At the middle of this binding site sits a tryptophan, a broad aromatic side chain on one of the target's helices, with a tyrosine-bearing loop and an arginine nearby. The target is a bacterial YHS domain protein, or possibly one domain of it.

Here is the target sequence: MSVSLSRRQILLGAAALSVLPNVALAKDAIFTARRGRLPVGDHFAIRGYDPVAYFDGAAMAGDDAITAEWNGVLWSFSSEANRARFIAEPEAFAPQYGGYCAWAVAQGYTAPIDPEAWRVVDNRLYLNANRSVQQRWEADIPGFIARANENWPGVLN

And here is our starting design, an 89-residue minibinder with two helices: QEEEEQEEIEEEIEEIQQQLRYLILFALHELLMAAYAARQRRAQGAGGPAARAEARREAAQREQFLQEMFQQMQQLQQRLQQLQQRRQQ

Every structure and outcome we discuss is computed, with binding judged from models of the complex and never measured.

The tryptophan is target Trp103, and the binder meets it with Phe26 and Glu30 from helix 1 and Phe65 from helix 2. Every substitution is in the binder, and each variant is compared with its parent, the best design up to that point.

## Positions 11 and 69

Once Glu11Ile and Met69Leu are made, the binder is predicted to grip the target more tightly than the parent does. Glu11, on helix 1, forms a salt bridge with target Arg34 and rests against Pro39. Isoleucine gives up the bridge but keeps the proline. On helix 2, Met69 only grazes target Asn130 and Ser132, and leucine makes no lasting contact. A nonpolar side chain may suit the proline better, though two substitutions and a shift in the binder's position prevent us from assigning credit. Both are carried forward.

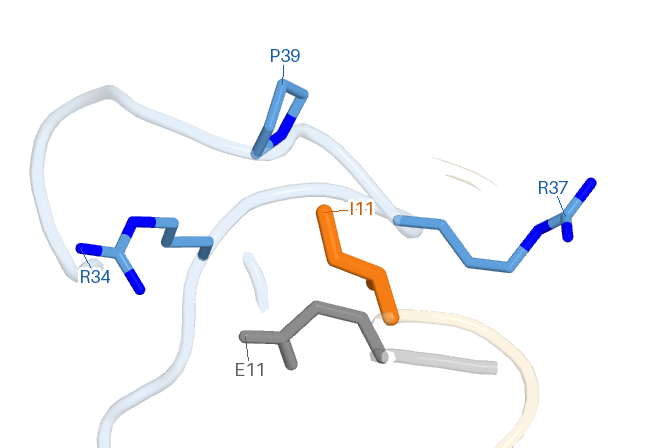
Glu11Ile near target Arg34, Arg37 and Pro39, with the old side chain gray, the new one orange and target residues blue. Throughout, dashed lines are the polar contacts of just the one model drawn; the text follows the consensus of the predictions, so the two can differ.

## Positions 22, 34 and 56

The variant Tyr22Leu, Ala34Ile, Arg56Tyr is predicted to lower affinity sharply. Tyr22, on helix 1, lies across Ala111 and Pro112 in a target loop, while leucine reaches only the proline. Positions 34 and 56 have no steady partner before or after. The binder moves, trading Ile11's contact with target Pro39 for Arg37 and losing helix 2 contacts with Ser132 and Asn130. Perhaps the flat ring helps seat the binder. We keep the parent.

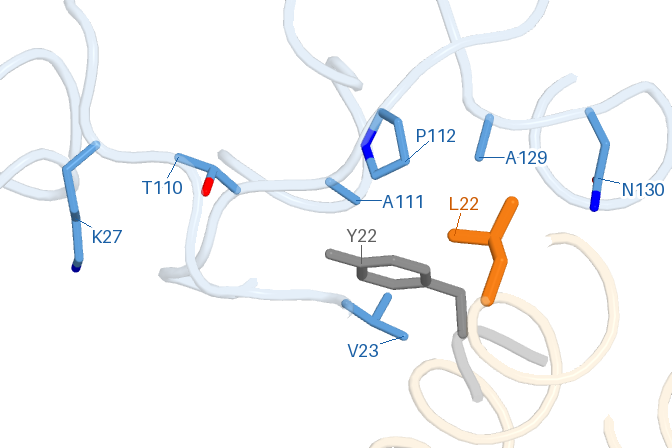
Tyr22Leu beside target Thr110, Ala111 and Pro112.

## Positions 58 and 65

With Glu58Lys and Phe65Tyr on the binder, predicted affinity falls far below the parent's. Phe65 nestles among target Trp103, Ser132, Val133 and Arg136, whereas Glu58 has no regular contact. The variant cannot be placed reliably on the target, so we have no new contacts to read. Tyrosine's hydroxyl may not fit this enclosed spot, but the charge reversal at 58 could also matter. Neither is kept.

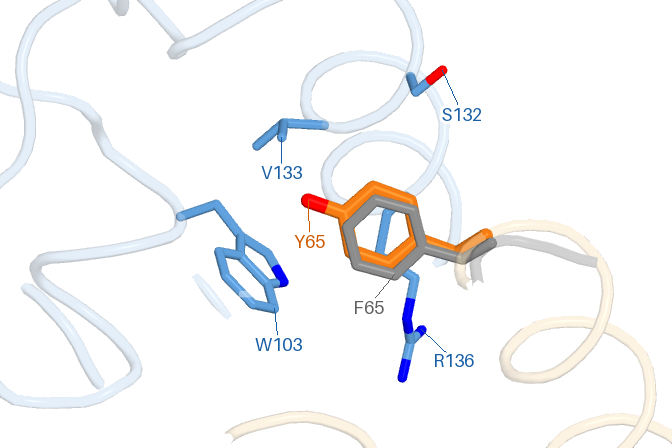
Phe65Tyr, laid onto the parent's pose, among target Trp103, Ser132, Val133 and Arg136.

## Positions 25 and 63

Against the parent, the Leu25Gln, Glu63Arg variant is probably an equally good binder in the model. Leu25, on helix 1, leans on target Tyr109, and glutamine does likewise after some repositioning of the binder. Position 63 stays clear of the interface. The tyrosine apparently accepts a polar neighbour of similar size. With nothing gained, the parent stays.

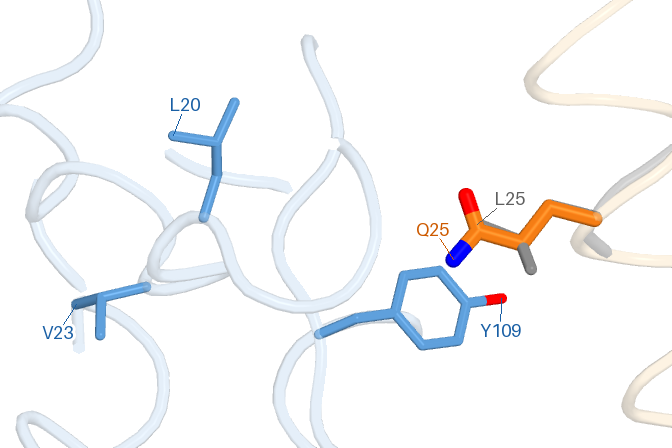
Leu25Gln near target Leu20, Val23 and Tyr109.

## Positions 65 and 70

For Phe65Leu with Phe70Ser, the computed verdict is strongly detrimental. Helix 2 loses two rings, one from the cluster around target Trp103 and one that merely brushes Leu5, and no dependable binding arrangement emerges. Phe65 has far more contact to lose, so I suspect leucine fills its space poorly, although this pair cannot prove it. We discard both.

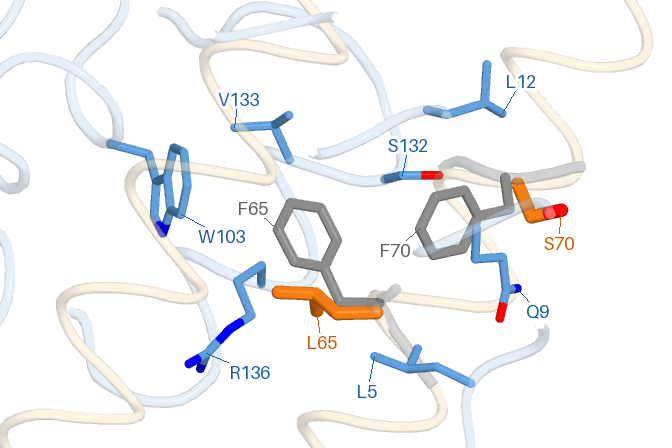
Phe65Leu and Phe70Ser, laid onto the parent's pose, with target Leu5, Trp103, Ser132, Val133 and Arg136.

## Positions 25, 27 and 29

After Leu25Ile, Ala27Met and His29Ala, all on helix 1, the binder is expected to hold on about as tightly as the parent. Isoleucine keeps target Tyr109 and adds Val19, while position 27 touches nothing consistently. Alanine loses histidine's hydrogen bond to target Gln107 but still lies against that residue and now meets Trp103. As the binder resettles, its Glu30 slips off Trp103. The gains and losses may cancel, and the parent is retained.

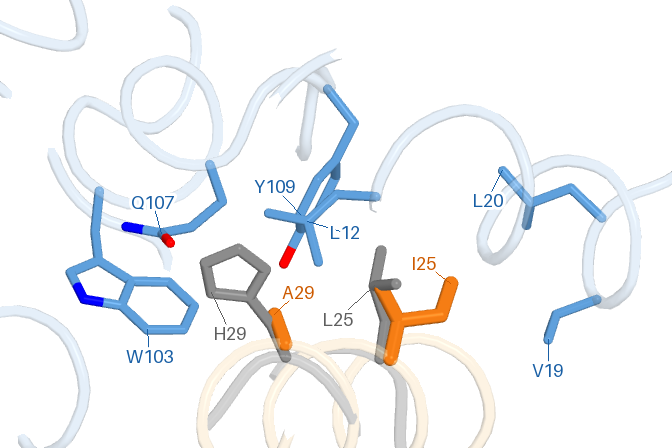
His29Ala and Leu25Ile, with the old binder laid onto the new pose, near target Val19, Trp103, Gln107 and Tyr109.

## Positions 15 and 58

The variant Glu15Ser, Glu58Asp comes out as strongly affinity-lowering in the prediction. Glu15, on helix 1, lies against target Arg37, which the shorter serine scarcely reaches. Position 58 has no stable partner in either form, and the binder shifts. Losing length and negative charge beside an arginine could hurt, but these contacts hardly explain so large a drop. Neither substitution survives.

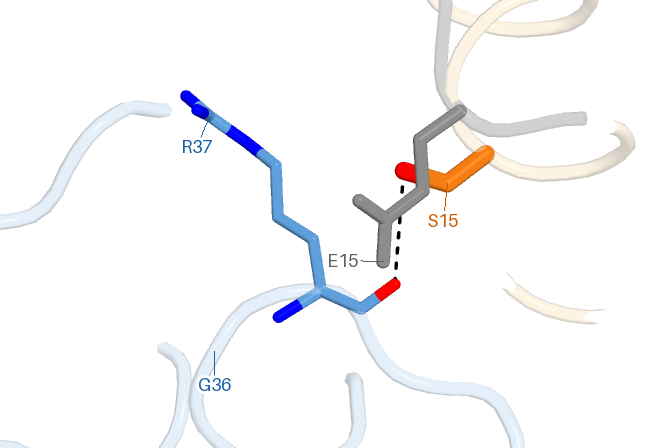
Glu15Ser beside target Gly36 and Arg37.

## Positions 61 and 73

With Gln61Glu and Met73Phe on helix 2, modelled affinity is greatly decreased relative to the parent. Gln61 skims target Arg136 and Ala139. You might expect glutamate to pair with the arginine, yet it only skims the alanine. Position 73 makes no sustained contact either way. The binder moves, bringing Glu8 onto target Pro39 and taking Glu30 off Trp103. That same loss accompanied a neutral result earlier, so the cause is unclear. The parent stands.

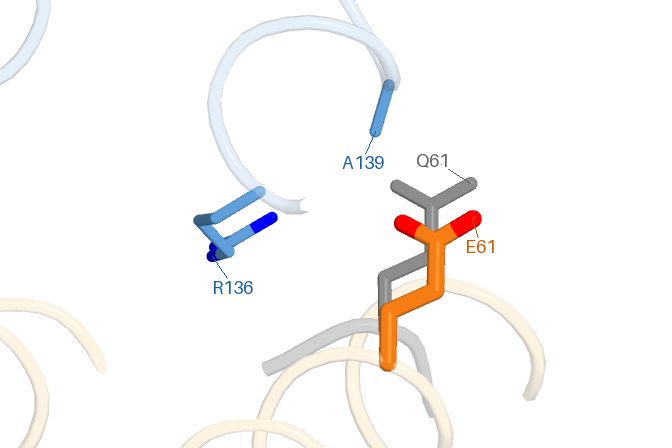
Gln61Glu near target Arg136 and Ala139.

## Positions 7, 21 and 65

Compared with the parent, the Glu7Asp, Arg21Leu, Phe65Arg variant is predicted to be much the weaker binder. In the parent, Glu7 only just reaches target Pro39, and Arg21 has no firm contact. The variant yields no trustworthy model of the complex. Arginine at 65 would put positive charge against target Val133 and Arg136, making it the likeliest of the three to be responsible. All are dropped.

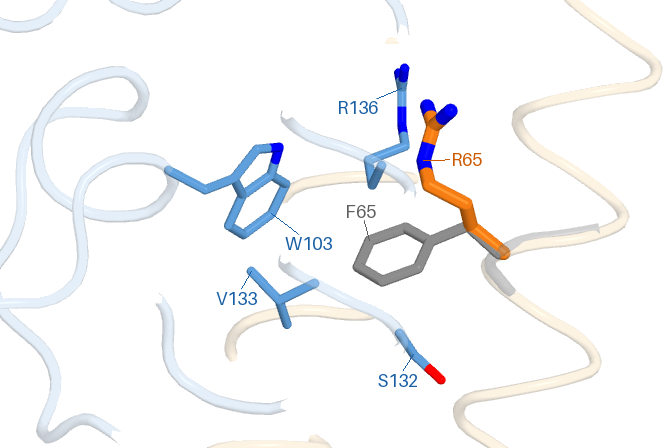
Phe65Arg, laid onto the parent's pose, among target Trp103, Ser132, Val133 and Arg136.

## Positions 25 and 31

The computed verdict on Leu25Tyr with Leu31Phe is detrimental. Tyrosine keeps leucine's contact with target Tyr109 and adds Leu20. Phenylalanine, also on helix 1, turns a glancing touch of target Leu5 into fuller contact with Leu5 and Ile10. So the extra contacts bring no benefit, perhaps because the larger rings crowd the interface. We stay with the parent.

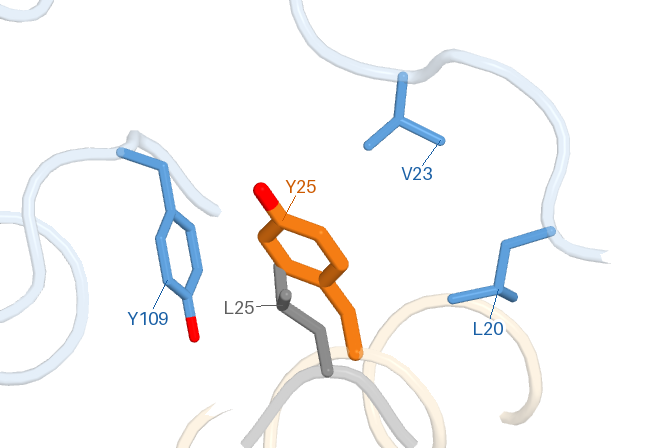
Leu25Tyr near target Leu20, Val23 and Tyr109.

## Positions 68, 70 and 72

Once Glu68Asn, Phe70Arg and Gln72Asp are in helix 2, the modelled grip is tighter than the parent's. Glu68 hydrogen-bonds to target Ser132, whereas asparagine bonds to Gln135. Aspartate at 72 keeps glutamine's hydrogen bonds to target Asn130 and Ser132, and arginine at 70 gives up a faint contact with Leu5. Elsewhere, binder Gln61 settles against Ala139, and His29 loses its hydrogen bond to Gln107. Shorter polar side chains may suit this polar patch, but no substitution is tested alone. All three enter the new parent.

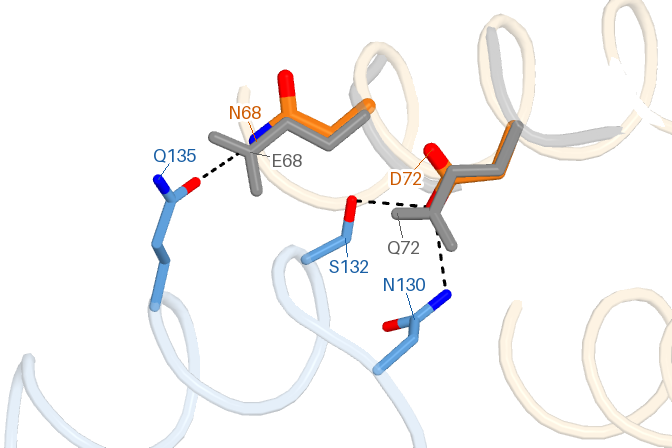
Gln72Asp and Glu68Asn, with the old binder laid onto the new pose, near target Asn130, Ser132 and Gln135.

## Positions 18, 30 and 47

The variant Gln18Glu, Glu30Asp, Gly47Asn is predicted to preserve affinity. Glu30 rests on target Trp103 and forms a salt bridge with Arg136, and aspartate manages both, with some movement of the binder. Position 18 loses a marginal contact with target Pro112, and position 47, in the binder's loop, stays uninvolved. Either acid seems able to serve at 30. The parent is unchanged.

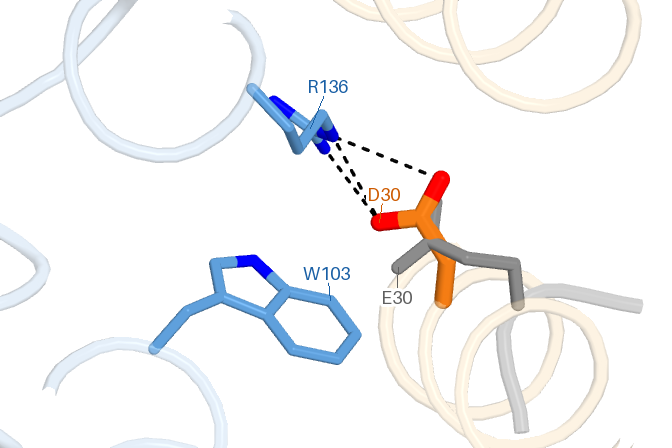
Glu30Asp with target Trp103 and Arg136.

## Positions 29, 30 and 84

With His29Ala, Glu30Asp and Gln84Leu on the binder, computed affinity roughly matches the parent's. His29 contacts target Leu11 and Gln107, while alanine meets Trp103, Gln107 and Tyr109. Aspartate again keeps Trp103 and the bridge to Arg136, and position 84 makes no lasting contact. Binder Glu58, which in this parent also bridges to Arg136, lets go. Histidine looks dispensable at 29, but we carry nothing forward.

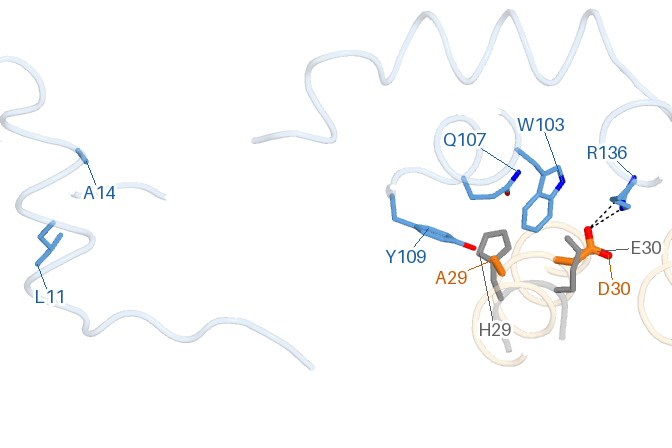
His29Ala and Glu30Asp near target Leu11, Trp103, Gln107, Tyr109 and Arg136.

## Positions 15 and 30

Versus the parent, the Glu15Ile, Glu30Asp variant is probably a far weaker binder, going by the prediction. Glu15 has no steady partner in this parent, but isoleucine lands on target Ala129 and Val133, normally Phe26's territory. The binder docks differently altogether, leaving Asp30 away from Trp103 and Arg136 and just grazing Pro39. Since Glu30Asp appears in two neutral variants, suspicion falls on position 15, where losing the glutamate may favor a competing arrangement. The parent remains.

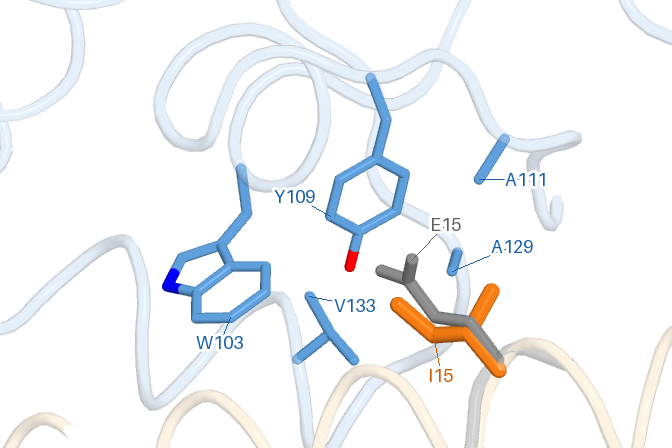
Glu15Ile, with the old binder laid onto the new pose, near target Trp103, Tyr109, Ala129 and Val133.

## Positions 32 and 65

For Leu32Ile with Phe65Trp, the predicted verdict is detrimental. Leu32, on helix 1, sits against target Ile10, which isoleucine hardly reaches. Tryptophan keeps all of phenylalanine's partners, but helix 2 loses the Glu58 bridge to Arg136, the Gln61 contact with Ala139 and the Asn68 hydrogen bond to Gln135. The bulkier ring may push its neighbours away, though the loss at 32 could contribute. Neither is adopted.

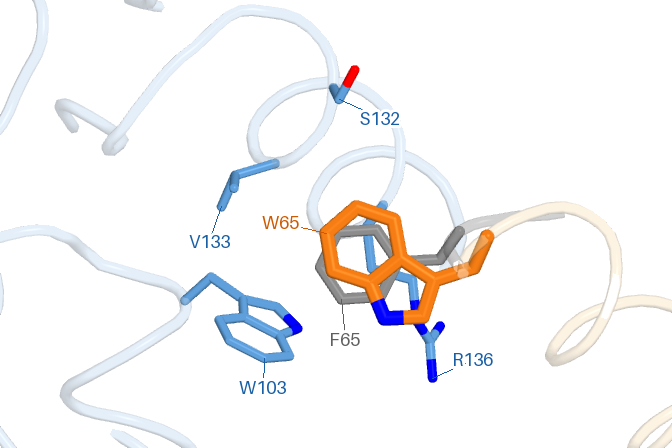
Phe65Trp among target Trp103, Ser132, Val133 and Arg136.

## What this target wants

The best design carries Glu11Ile, Glu68Asn, Met69Leu, Phe70Arg and Gln72Asp. Its interface is modelled with confidence, and it is predicted to bind better than the start.

Its sequence is: QEEEEQEEIEIEIEEIQQQLRYLILFALHELLMAAYAARQRRAQGAGGPAARAEARREAAQREQFLQNLRQDMQQLQQRLQQLQQRRQQ

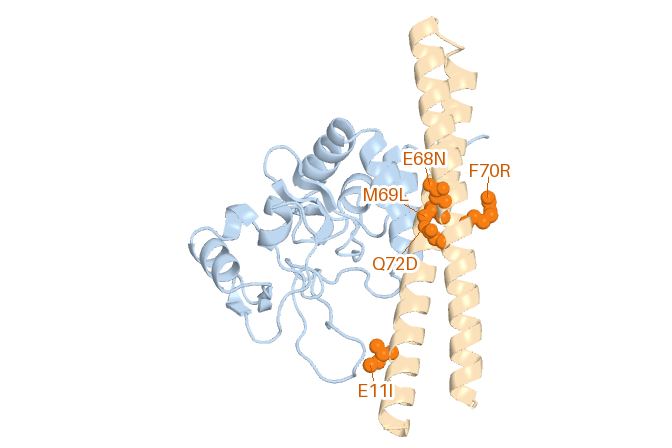
The whole final complex, with the target pale blue, the binder pale orange and side chains that differ from the start as orange spheres.

The predictions favor an aromatic core around target Trp103. Binder Phe26, never varied, spans that tryptophan, Tyr109, Ala111, Ala129 and Val133. Phe65 seems to need its plain phenyl ring, since every variant replacing it fares worse, though always alongside other substitutions. Tyr22 covers target Ala111 and Pro112, and an acid at 30 pairs with Arg136.

Around that core, the models favor nonpolar Ile11 against the target's Pro39 loop, Leu32 against Ile10, and short polar side chains at 68 and 72 for Asn130, Ser132 and Gln135. Position 25 appears to tolerate medium-sized side chains, and 29 accepts alanine. The predictions argue against adding bulky rings at 25 and 31 together, and against replacing Glu15 or Glu58, even where those glutamates show no steady contact.